Fitting a minibinder to a plasmid maintenance system killer protein

An arginine juts from a helix of our target, the plasmid maintenance system killer protein. It offers a binder two things at once: a positively charged tip to pair with and a long carbon stem to lean on. The 87-residue helical minibinder we start from meets it with both a glutamate and a leucine.

The target sequence is: MIRSFRDRRTALVWEGRQSRRLPPDIQSTALRELRMIAAAARLEDLRVPPNNRLEQLHGDRAGQHSIRINQQWRICFGWSEGGADDVEIVD

The starting binder is: MSKKKKKKRQKQLFKEAKELMLFFAGVYIKRLKEAPPEKWEALAAESAIKFLAQMKAYPQFGSQKKILRKVDRQFKAIIAEWLRKNQ

Predicted complex (target, then binder):
Amino acid sequence: MIRSFRDRRTALVWEGRQSRRLPPDIQSTALRELRMIAAAARLEDLRVPPNNRLEQLHGDRAGQHSIRINQQWRICFGWSEGGADDVEIVD
Amino acid sequence: MSKKKKKKRQKQLFKEAKELMLFFAGVYIKRLKEAPPEKWEALAAESAIKFLAQMKAYPQFGSQKKILRKVDRQFKAIIAEWLRKNQ
């Protein structure tokens, strides 16, 4: 379950719309990864596939996690039981 | 919507449903690997029921009977193949 998005460009990708603030070539992959986040019942589900590289974040993003879109782009999110919060596509 | 646009939309919906089916298959196989082998058949049967229910809950797939039937069959085949190879 995705409960909230951090910004509008991420919400647009989730809606299946193009965002002008993101490269067009990542948006279909980003949507696939967002659908995995929405489908996950447990945080550890997102270790599948391993190329997601599920990571716990530290510092300014302590308490958040990320999965990869590609080498440059990732999705950051908070996780509490049942879903993801503040979901954000970042480079 | 033209016939060409409807066909393109259906192909895209199936691609998206298949991608999500592969994610669920991976998740449930990981859970099977973590369980004792004597529980694998029961867990595999449960996973198939849960997978189809989860797919039906998506608004874009809930009414897509042909797509749902295809991905349900493919999911079950993936789990069955894993069971065959690991038993």

Every binding verdict here comes from scoring a predicted interface, so structures and outcomes alike are computed, not measured.

At the start, the binder works through its first helix. Its Glu16 and Glu19 form salt bridges with target Arg35 and Arg32, respectively, and its Leu20 rests against Arg35. Binder Phe23 lies among target Met36, Ala39, Asp45 and Val48, while binder Phe24 covers Ala39. Farther along, binder Val27 and Arg31 both meet target Asp45. Each design below is made from, and compared with, the best one so far, called the parent.

The first design carries p.Val27Ile, and its predicted binding is worse than the parent's. Valine sits against target Asp45, and isoleucine is only one carbon larger. The variant cannot be placed reliably on the target, so its contacts are unknown, but the result suggests little spare room.

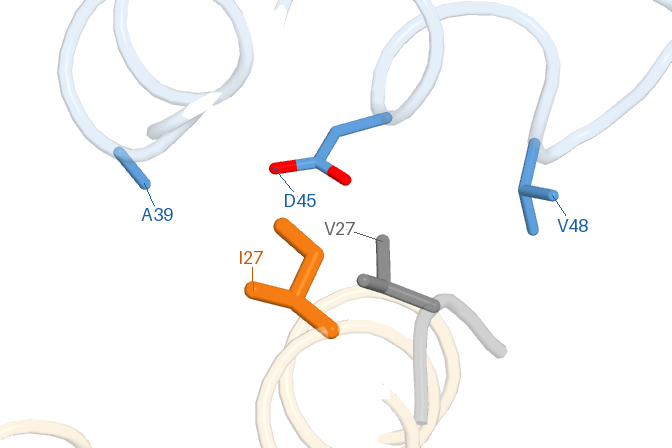
The p.Val27Ile edit, with the old side chain in gray, the new one in orange, and target Ala39, Asp45 and Val48 in blue. Throughout, dashed lines are the polar contacts of just the one model drawn; the discussion ignores those that don't recur across predictions.

The p.Val27Trp variant is predicted to bind far less strongly than the parent. It too lacks a trustworthy bound model. A bulky double ring costs more than one extra carbon does, which fits the idea of a tight space beside target Asp45. Valine stays.

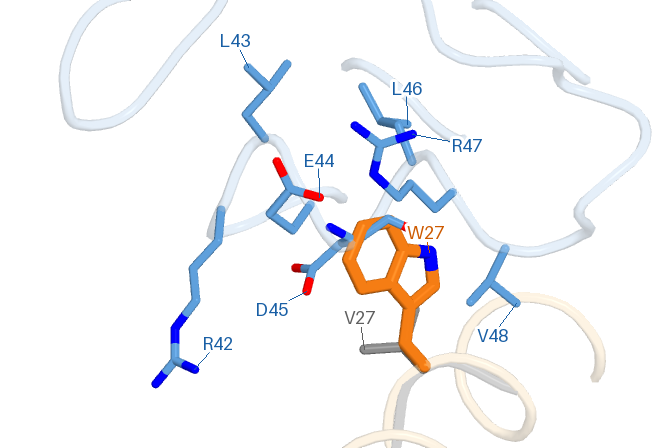
The p.Val27Trp edit laid onto the parent's pose, with target residues Arg42 through Val48.

With p.Glu16Lys, the binder is expected to hold the target far more loosely. The edit removes the acid that pairs with target Arg35 and puts a positive charge in its place. Attraction probably turns into repulsion, although the model cannot say where the lysine ends up.

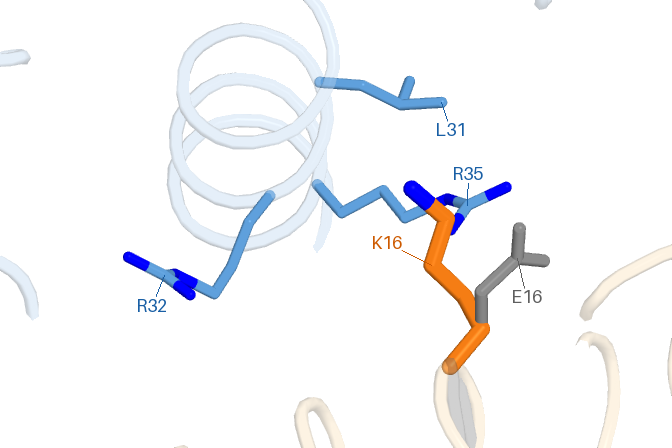
The p.Glu16Lys edit on the parent's pose, with target Leu31, Arg32 and Arg35.

The binder with p.Phe23Lys should, by prediction, bind far less avidly than the parent. Phenylalanine fills a largely nonpolar patch around target Met36, Ala39 and Val48. Lysine might conceivably pair with target Asp45, but no dependable arrangement emerges. Losing the ring and burying a charge are both likely costs.

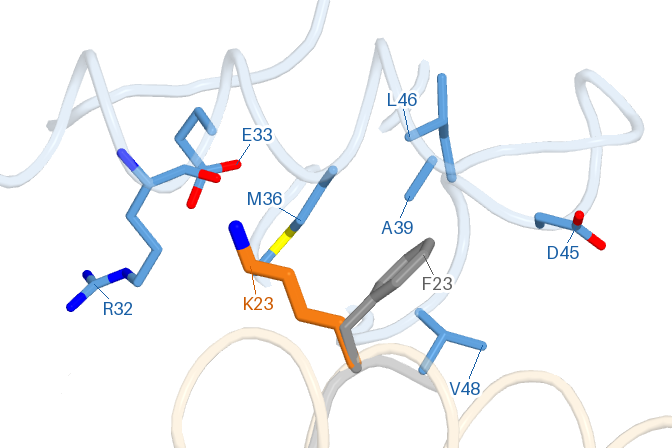
The p.Phe23Lys edit on the parent's pose, among target residues including Met36, Ala39, Asp45 and Val48.

Were the binder to take on p.Ala45Glu, the predicted result would be weaker binding. This alanine, on the binder's second helix, has no consistent contact with the target, and the variant's placement is uncertain. The contacts do not explain the loss.

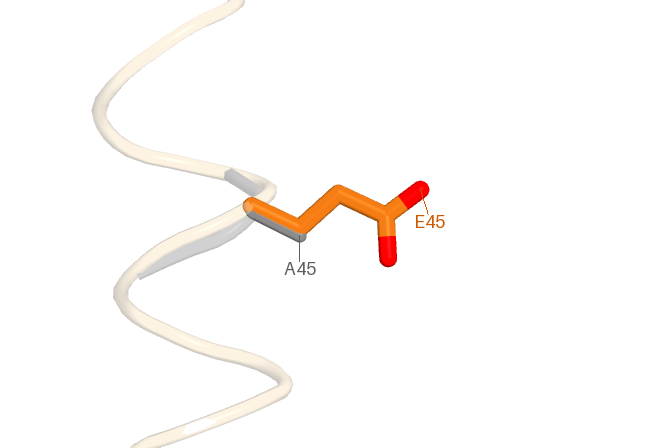
The p.Ala45Glu edit on the parent's pose, with no target residue near enough to draw.

Set against the parent, p.Arg31His comes out worse in computed binding. Binder Arg31 forms a salt bridge with target Asp45 but also lies near the like charge of target Arg42. Histidine, shorter and mostly neutral, could ease that repulsion while giving up the bridge. No reliable model shows the trade, but the bridge seems to matter more.

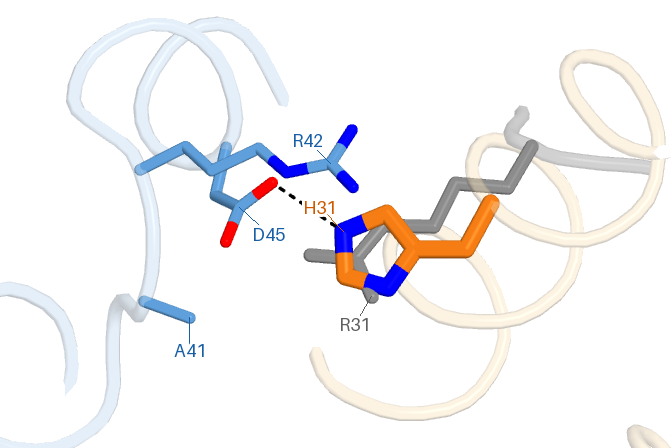
The p.Arg31His edit with target Ala41, Arg42 and Asp45.

Assessed for binding, the p.Phe23Met variant is predicted to be far weaker than the parent. Methionine keeps the position greasy, yet the binder finds no convincing fit. The patch around target Met36 apparently needs more than nonpolar character, perhaps the broad, rigid face of a ring.

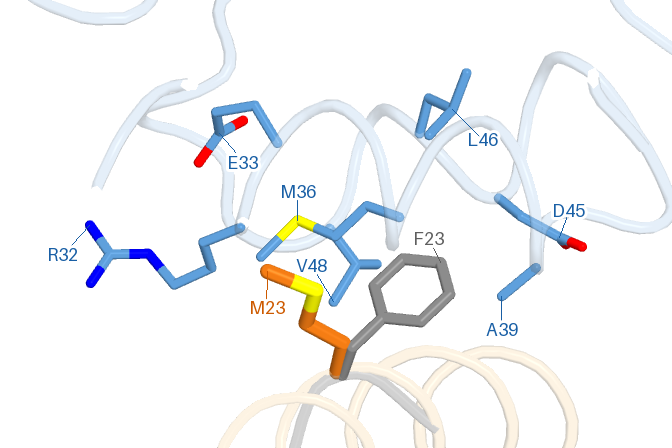
The p.Phe23Met edit on the parent's pose, among target residues including Met36, Ala39, Asp45 and Val48.

Once p.Glu19Lys is in place, the modelled hold on the target is far looser. The parent's glutamate both lies against target Arg32 and pairs with its charge. The lysine's contacts are unresolved, but as at binder position 16, facing an arginine with another positive group is the likely trouble.

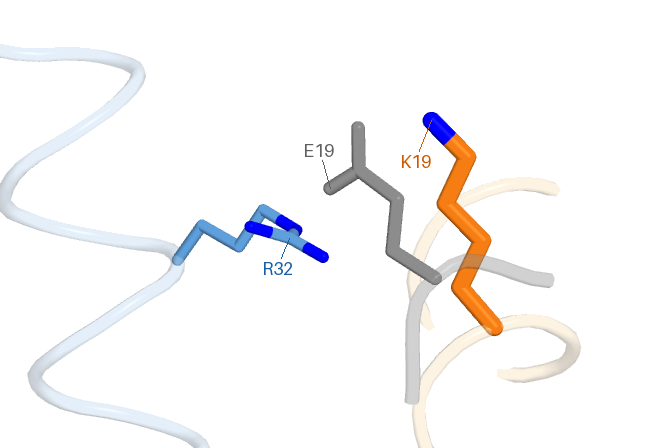
The p.Glu19Lys edit with target Arg32.

The design with p.Arg31Tyr is expected to bind less avidly than the parent. Tyrosine brings a ring and a hydroxyl but no positive charge for target Asp45, and the bound arrangement is unclear. Like the histidine result, this points to the value of the salt bridge. The starting binder is still the parent.

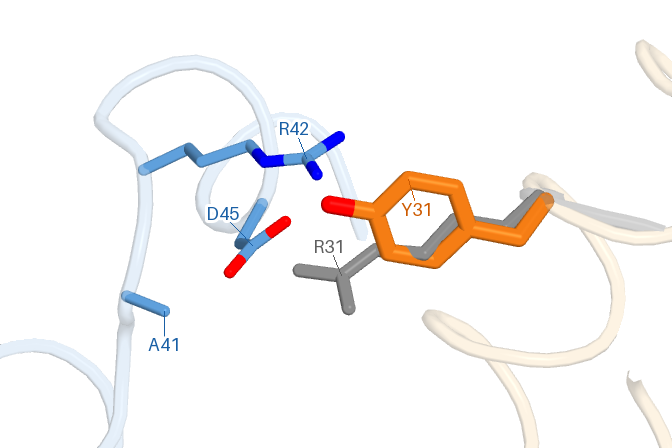
The p.Arg31Tyr edit on the parent's pose, with target Ala41, Arg42 and Asp45.

Giving the binder p.Gln54Lys brings a large improvement in predicted binding. The glutamine, on the second helix, only grazes target Ala39, and the lysine has no lasting target contact at all. Elsewhere, binder Phe23 gains contact with target Ala40. The benefit may be indirect, through better seating of the first helix, though the contacts hardly account for its size. This design becomes the parent.

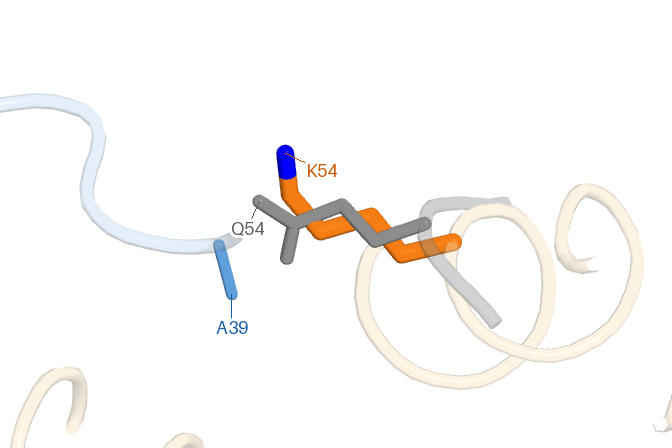
The p.Gln54Lys edit with target Ala39.

Compared with this new parent, p.Glu34Arg is far worse in predicted binding. Glu34, on the binder's first helix, has no regular partner on the target, and the variant yields no reliable complex. An added positive charge near target Arg42 and binder Arg31 could be unwelcome, but no contact establishes that.

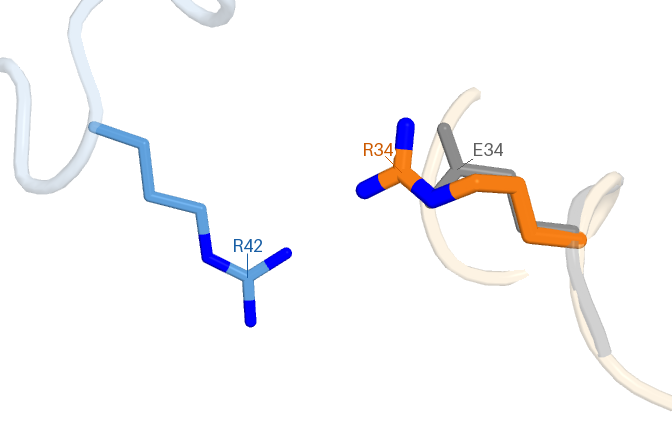
The p.Glu34Arg edit on the parent's pose, with target Arg42.

The p.Phe23Leu variant is computed to bind far less strongly than the parent. Here the phenylalanine touches target Met36, Ala39, Ala40, Asp45 and Leu46. Leucine is nonpolar and comfortable in a helix, but its smaller, branched side chain probably cannot span that surface. The model offers no firm placement for it.

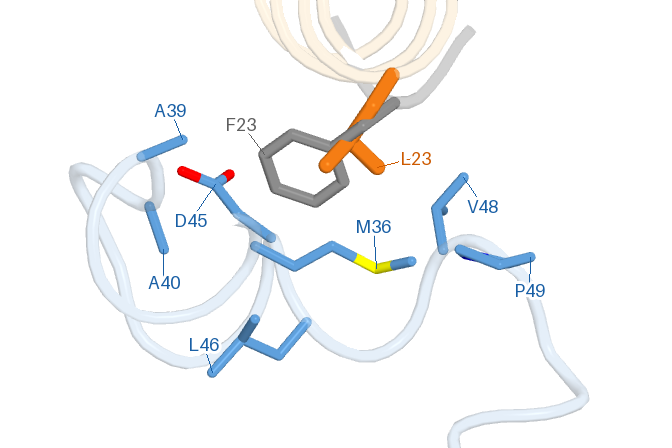
The p.Phe23Leu edit among target residues including Met36, Ala39, Ala40, Asp45 and Leu46.

With p.Leu20Pro, the binder is predicted to grip far more loosely. Leucine leans on target Arg35 from the middle of the first helix. Proline has less reach and lacks the backbone hydrogen that a helix relies on. With no trustworthy complex to inspect, a reasonable guess is that it both loses the contact and distorts the main binding helix.

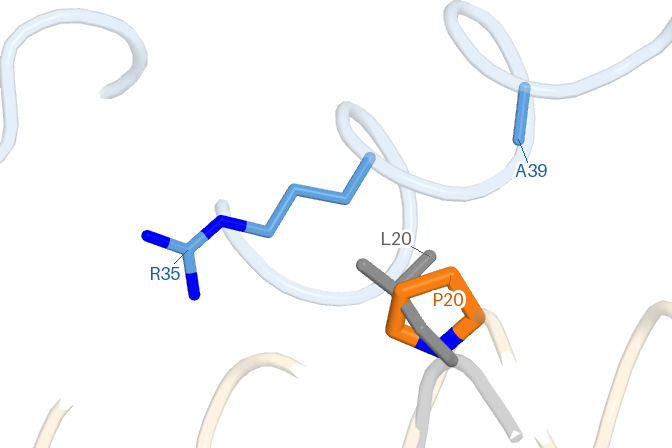
The p.Leu20Pro edit with target Arg35 and Ala39.

The binder with p.Lys54Glu is expected to bind far less avidly than the parent. Where lysine has no steady partner, glutamate brushes target Arg35, and the whole binder shifts. Its Glu19 now meets target Pro49, and its Leu20 meets target Arg32 and Met36. Meanwhile binder Glu16 loses its packing and salt bridge with target Arg35, and Glu19 no longer lies against Arg32. The new acid may favor a competing, poorer arrangement. At this position, lysine ranks above glutamine, and glutamate falls far short of lysine.

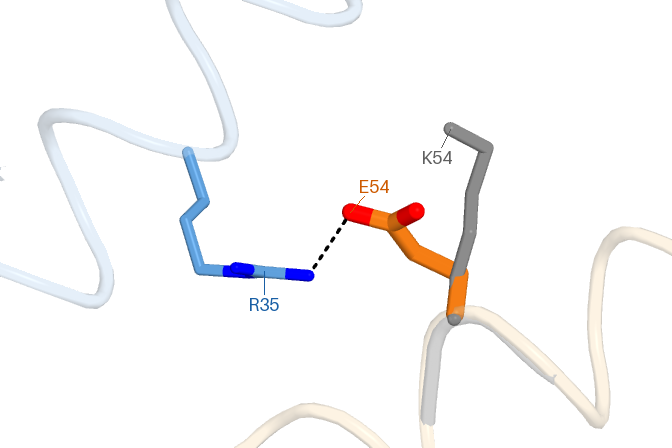
The p.Lys54Glu edit with target Arg35, the parent laid onto the variant's pose.

Taking on p.Phe51Met results in an improvement in predicted binding. Neither side chain, on the second helix, keeps contact with the target, but the neighbors change. Binder Lys54 gains a hydrogen bond to the backbone of target Ala39, and binder Tyr58 now rests on target Arg35 and bonds to its backbone. Flexible methionine may let this part of the binder settle closer. The edit is carried forward along with Lys54.

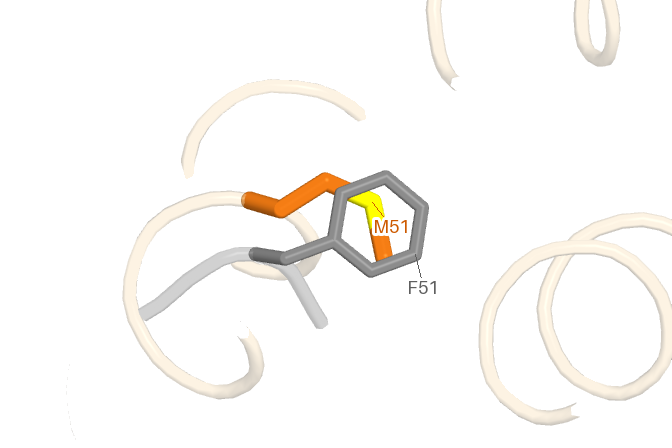
The p.Phe51Met edit, with no target residue near enough to draw.

Tried on this updated parent, p.Phe23Met gives far worse computed binding. The ring it replaces contacts target Met36, Ala39, Asp45, Leu46 and Val48, and the variant again has no well-defined position. The gains from the second helix do not appear to make that ring dispensable.

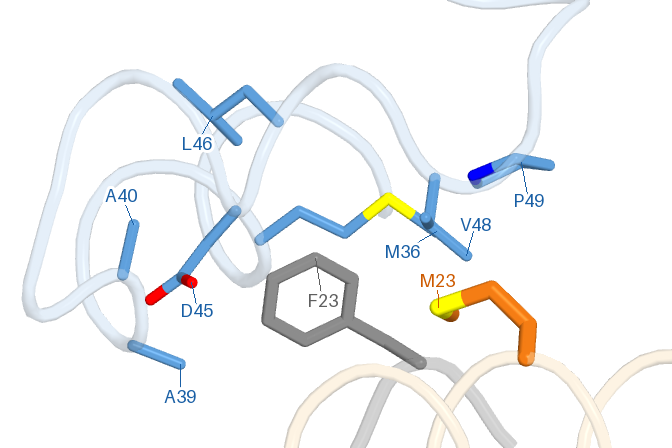
The p.Phe23Met edit among target residues including Met36, Ala39, Asp45, Leu46 and Val48.

The p.Phe23Leu variant of the same parent is predicted to bind far less strongly. The same ring contacts are at stake, and no credible complex replaces them. Methionine and leucine have each fallen short in two backgrounds, which suggests that side-chain shape matters here.

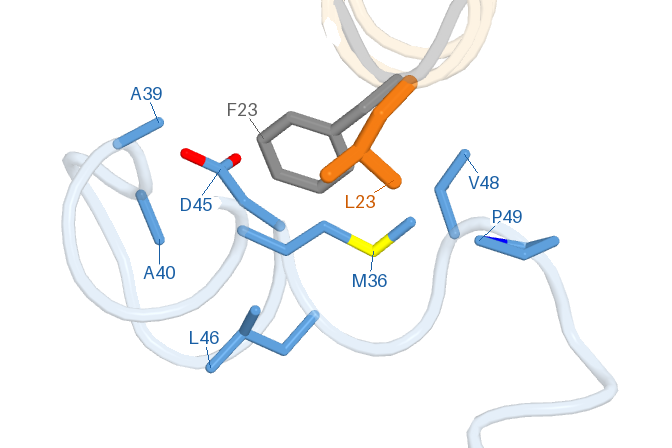
The p.Phe23Leu edit on the parent's pose, among target residues including Met36, Asp45, Leu46 and Val48.

Once p.Tyr58Thr is made, the binder is predicted to hold the target more tightly. Tyrosine, in the loop after the second helix, hydrogen-bonds to the backbone of target Arg35 and Ala39. Threonine gives up those bonds but still nestles against Arg35. Elsewhere, binder Phe23 trades target Val48 for Pro49, and binder Val27 picks up Val48. Binder Lys54 swaps its hydrogen bond to target Ala39 for packing, and binder Glu16 stops packing against Arg35. The smaller residue may allow a better overall fit, worth more than the lost bonds. This design becomes the parent.

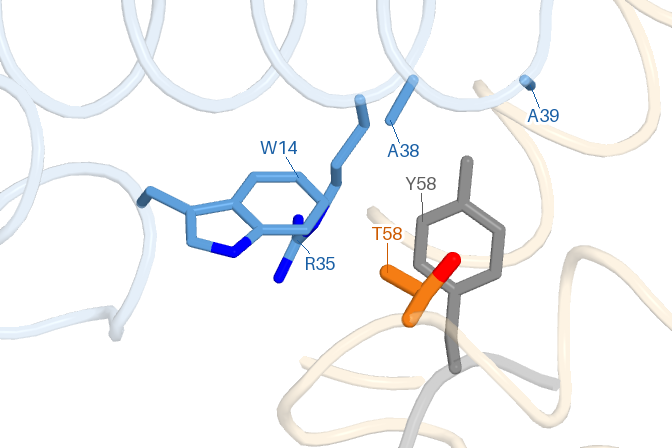
The p.Tyr58Thr edit with target Trp14, Arg35, Ala38 and Ala39.

The binder with p.Lys6Glu is expected to bind about as avidly as the parent. Near the beginning of the first helix, neither lysine nor glutamate keeps in touch with the target, which is probably why this charge reversal matters so little. The parent stands.

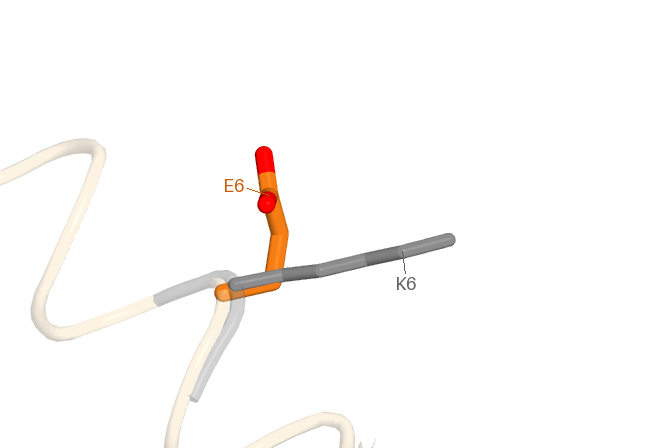
The p.Lys6Glu edit, with no target residue near enough to draw.

The best design overall combines p.Gln54Lys, p.Phe51Met and p.Tyr58Thr. Its predicted binding is far better than the starting binder's, and its interface is modelled with confidence.

Its sequence is: MSKKKKKKRQKQLFKEAKELMLFFAGVYIKRLKEAPPEKWEALAAESAIKMLAKMKATPQFGSQKKILRKVDRQFKAIIAEWLRKNQ

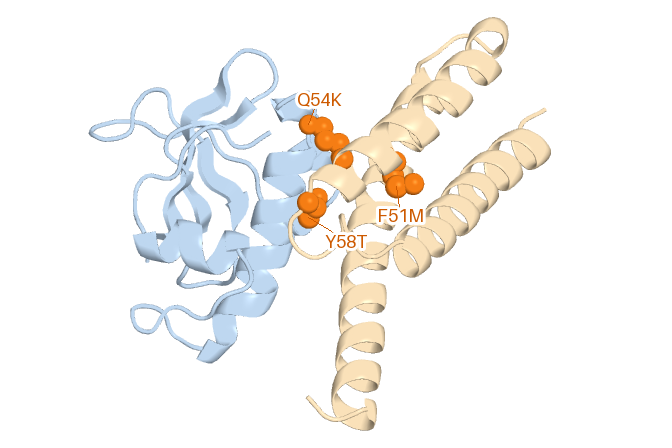
The whole final complex, with the target pale blue, the binder pale orange, and the side chains from p.Phe51Met, p.Gln54Lys and p.Tyr58Thr as orange spheres.

For this target, the predictions favor an unbroken helix with phenylalanine at binder position 23, lying against target Met36, Asp45 and Pro49 in the final model. On one side of it, they favor acids at 16 and 19, facing target Arg35 and Arg32, with leucine at 20 against Arg35. On the other, they favor a compact valine at 27 and an arginine at 31 that can pair with target Asp45. Binder Phe24 covers target Ala39, though no edit tests it.

Beyond that helix, the preferred binder residues are methionine at 51, which seems to act indirectly, lysine at 54, which ends up against target Ala39 and bonded to the backbone of Ala38, and a small threonine at 58. The loop adds untested contacts: binder Pro59 rests on target Trp14, binder Gln60 hydrogen-bonds to target Arg35 and the backbone of Glu15, and binder Phe61 leans on Arg35.

In the binder, the predictions argue against positive charge at 16, 19 or 34, glutamate at 45 or 54, proline at 20, extra bulk at 27, losing the charge at 31, and replacing the ring at 23, even with a nonpolar leucine or methionine.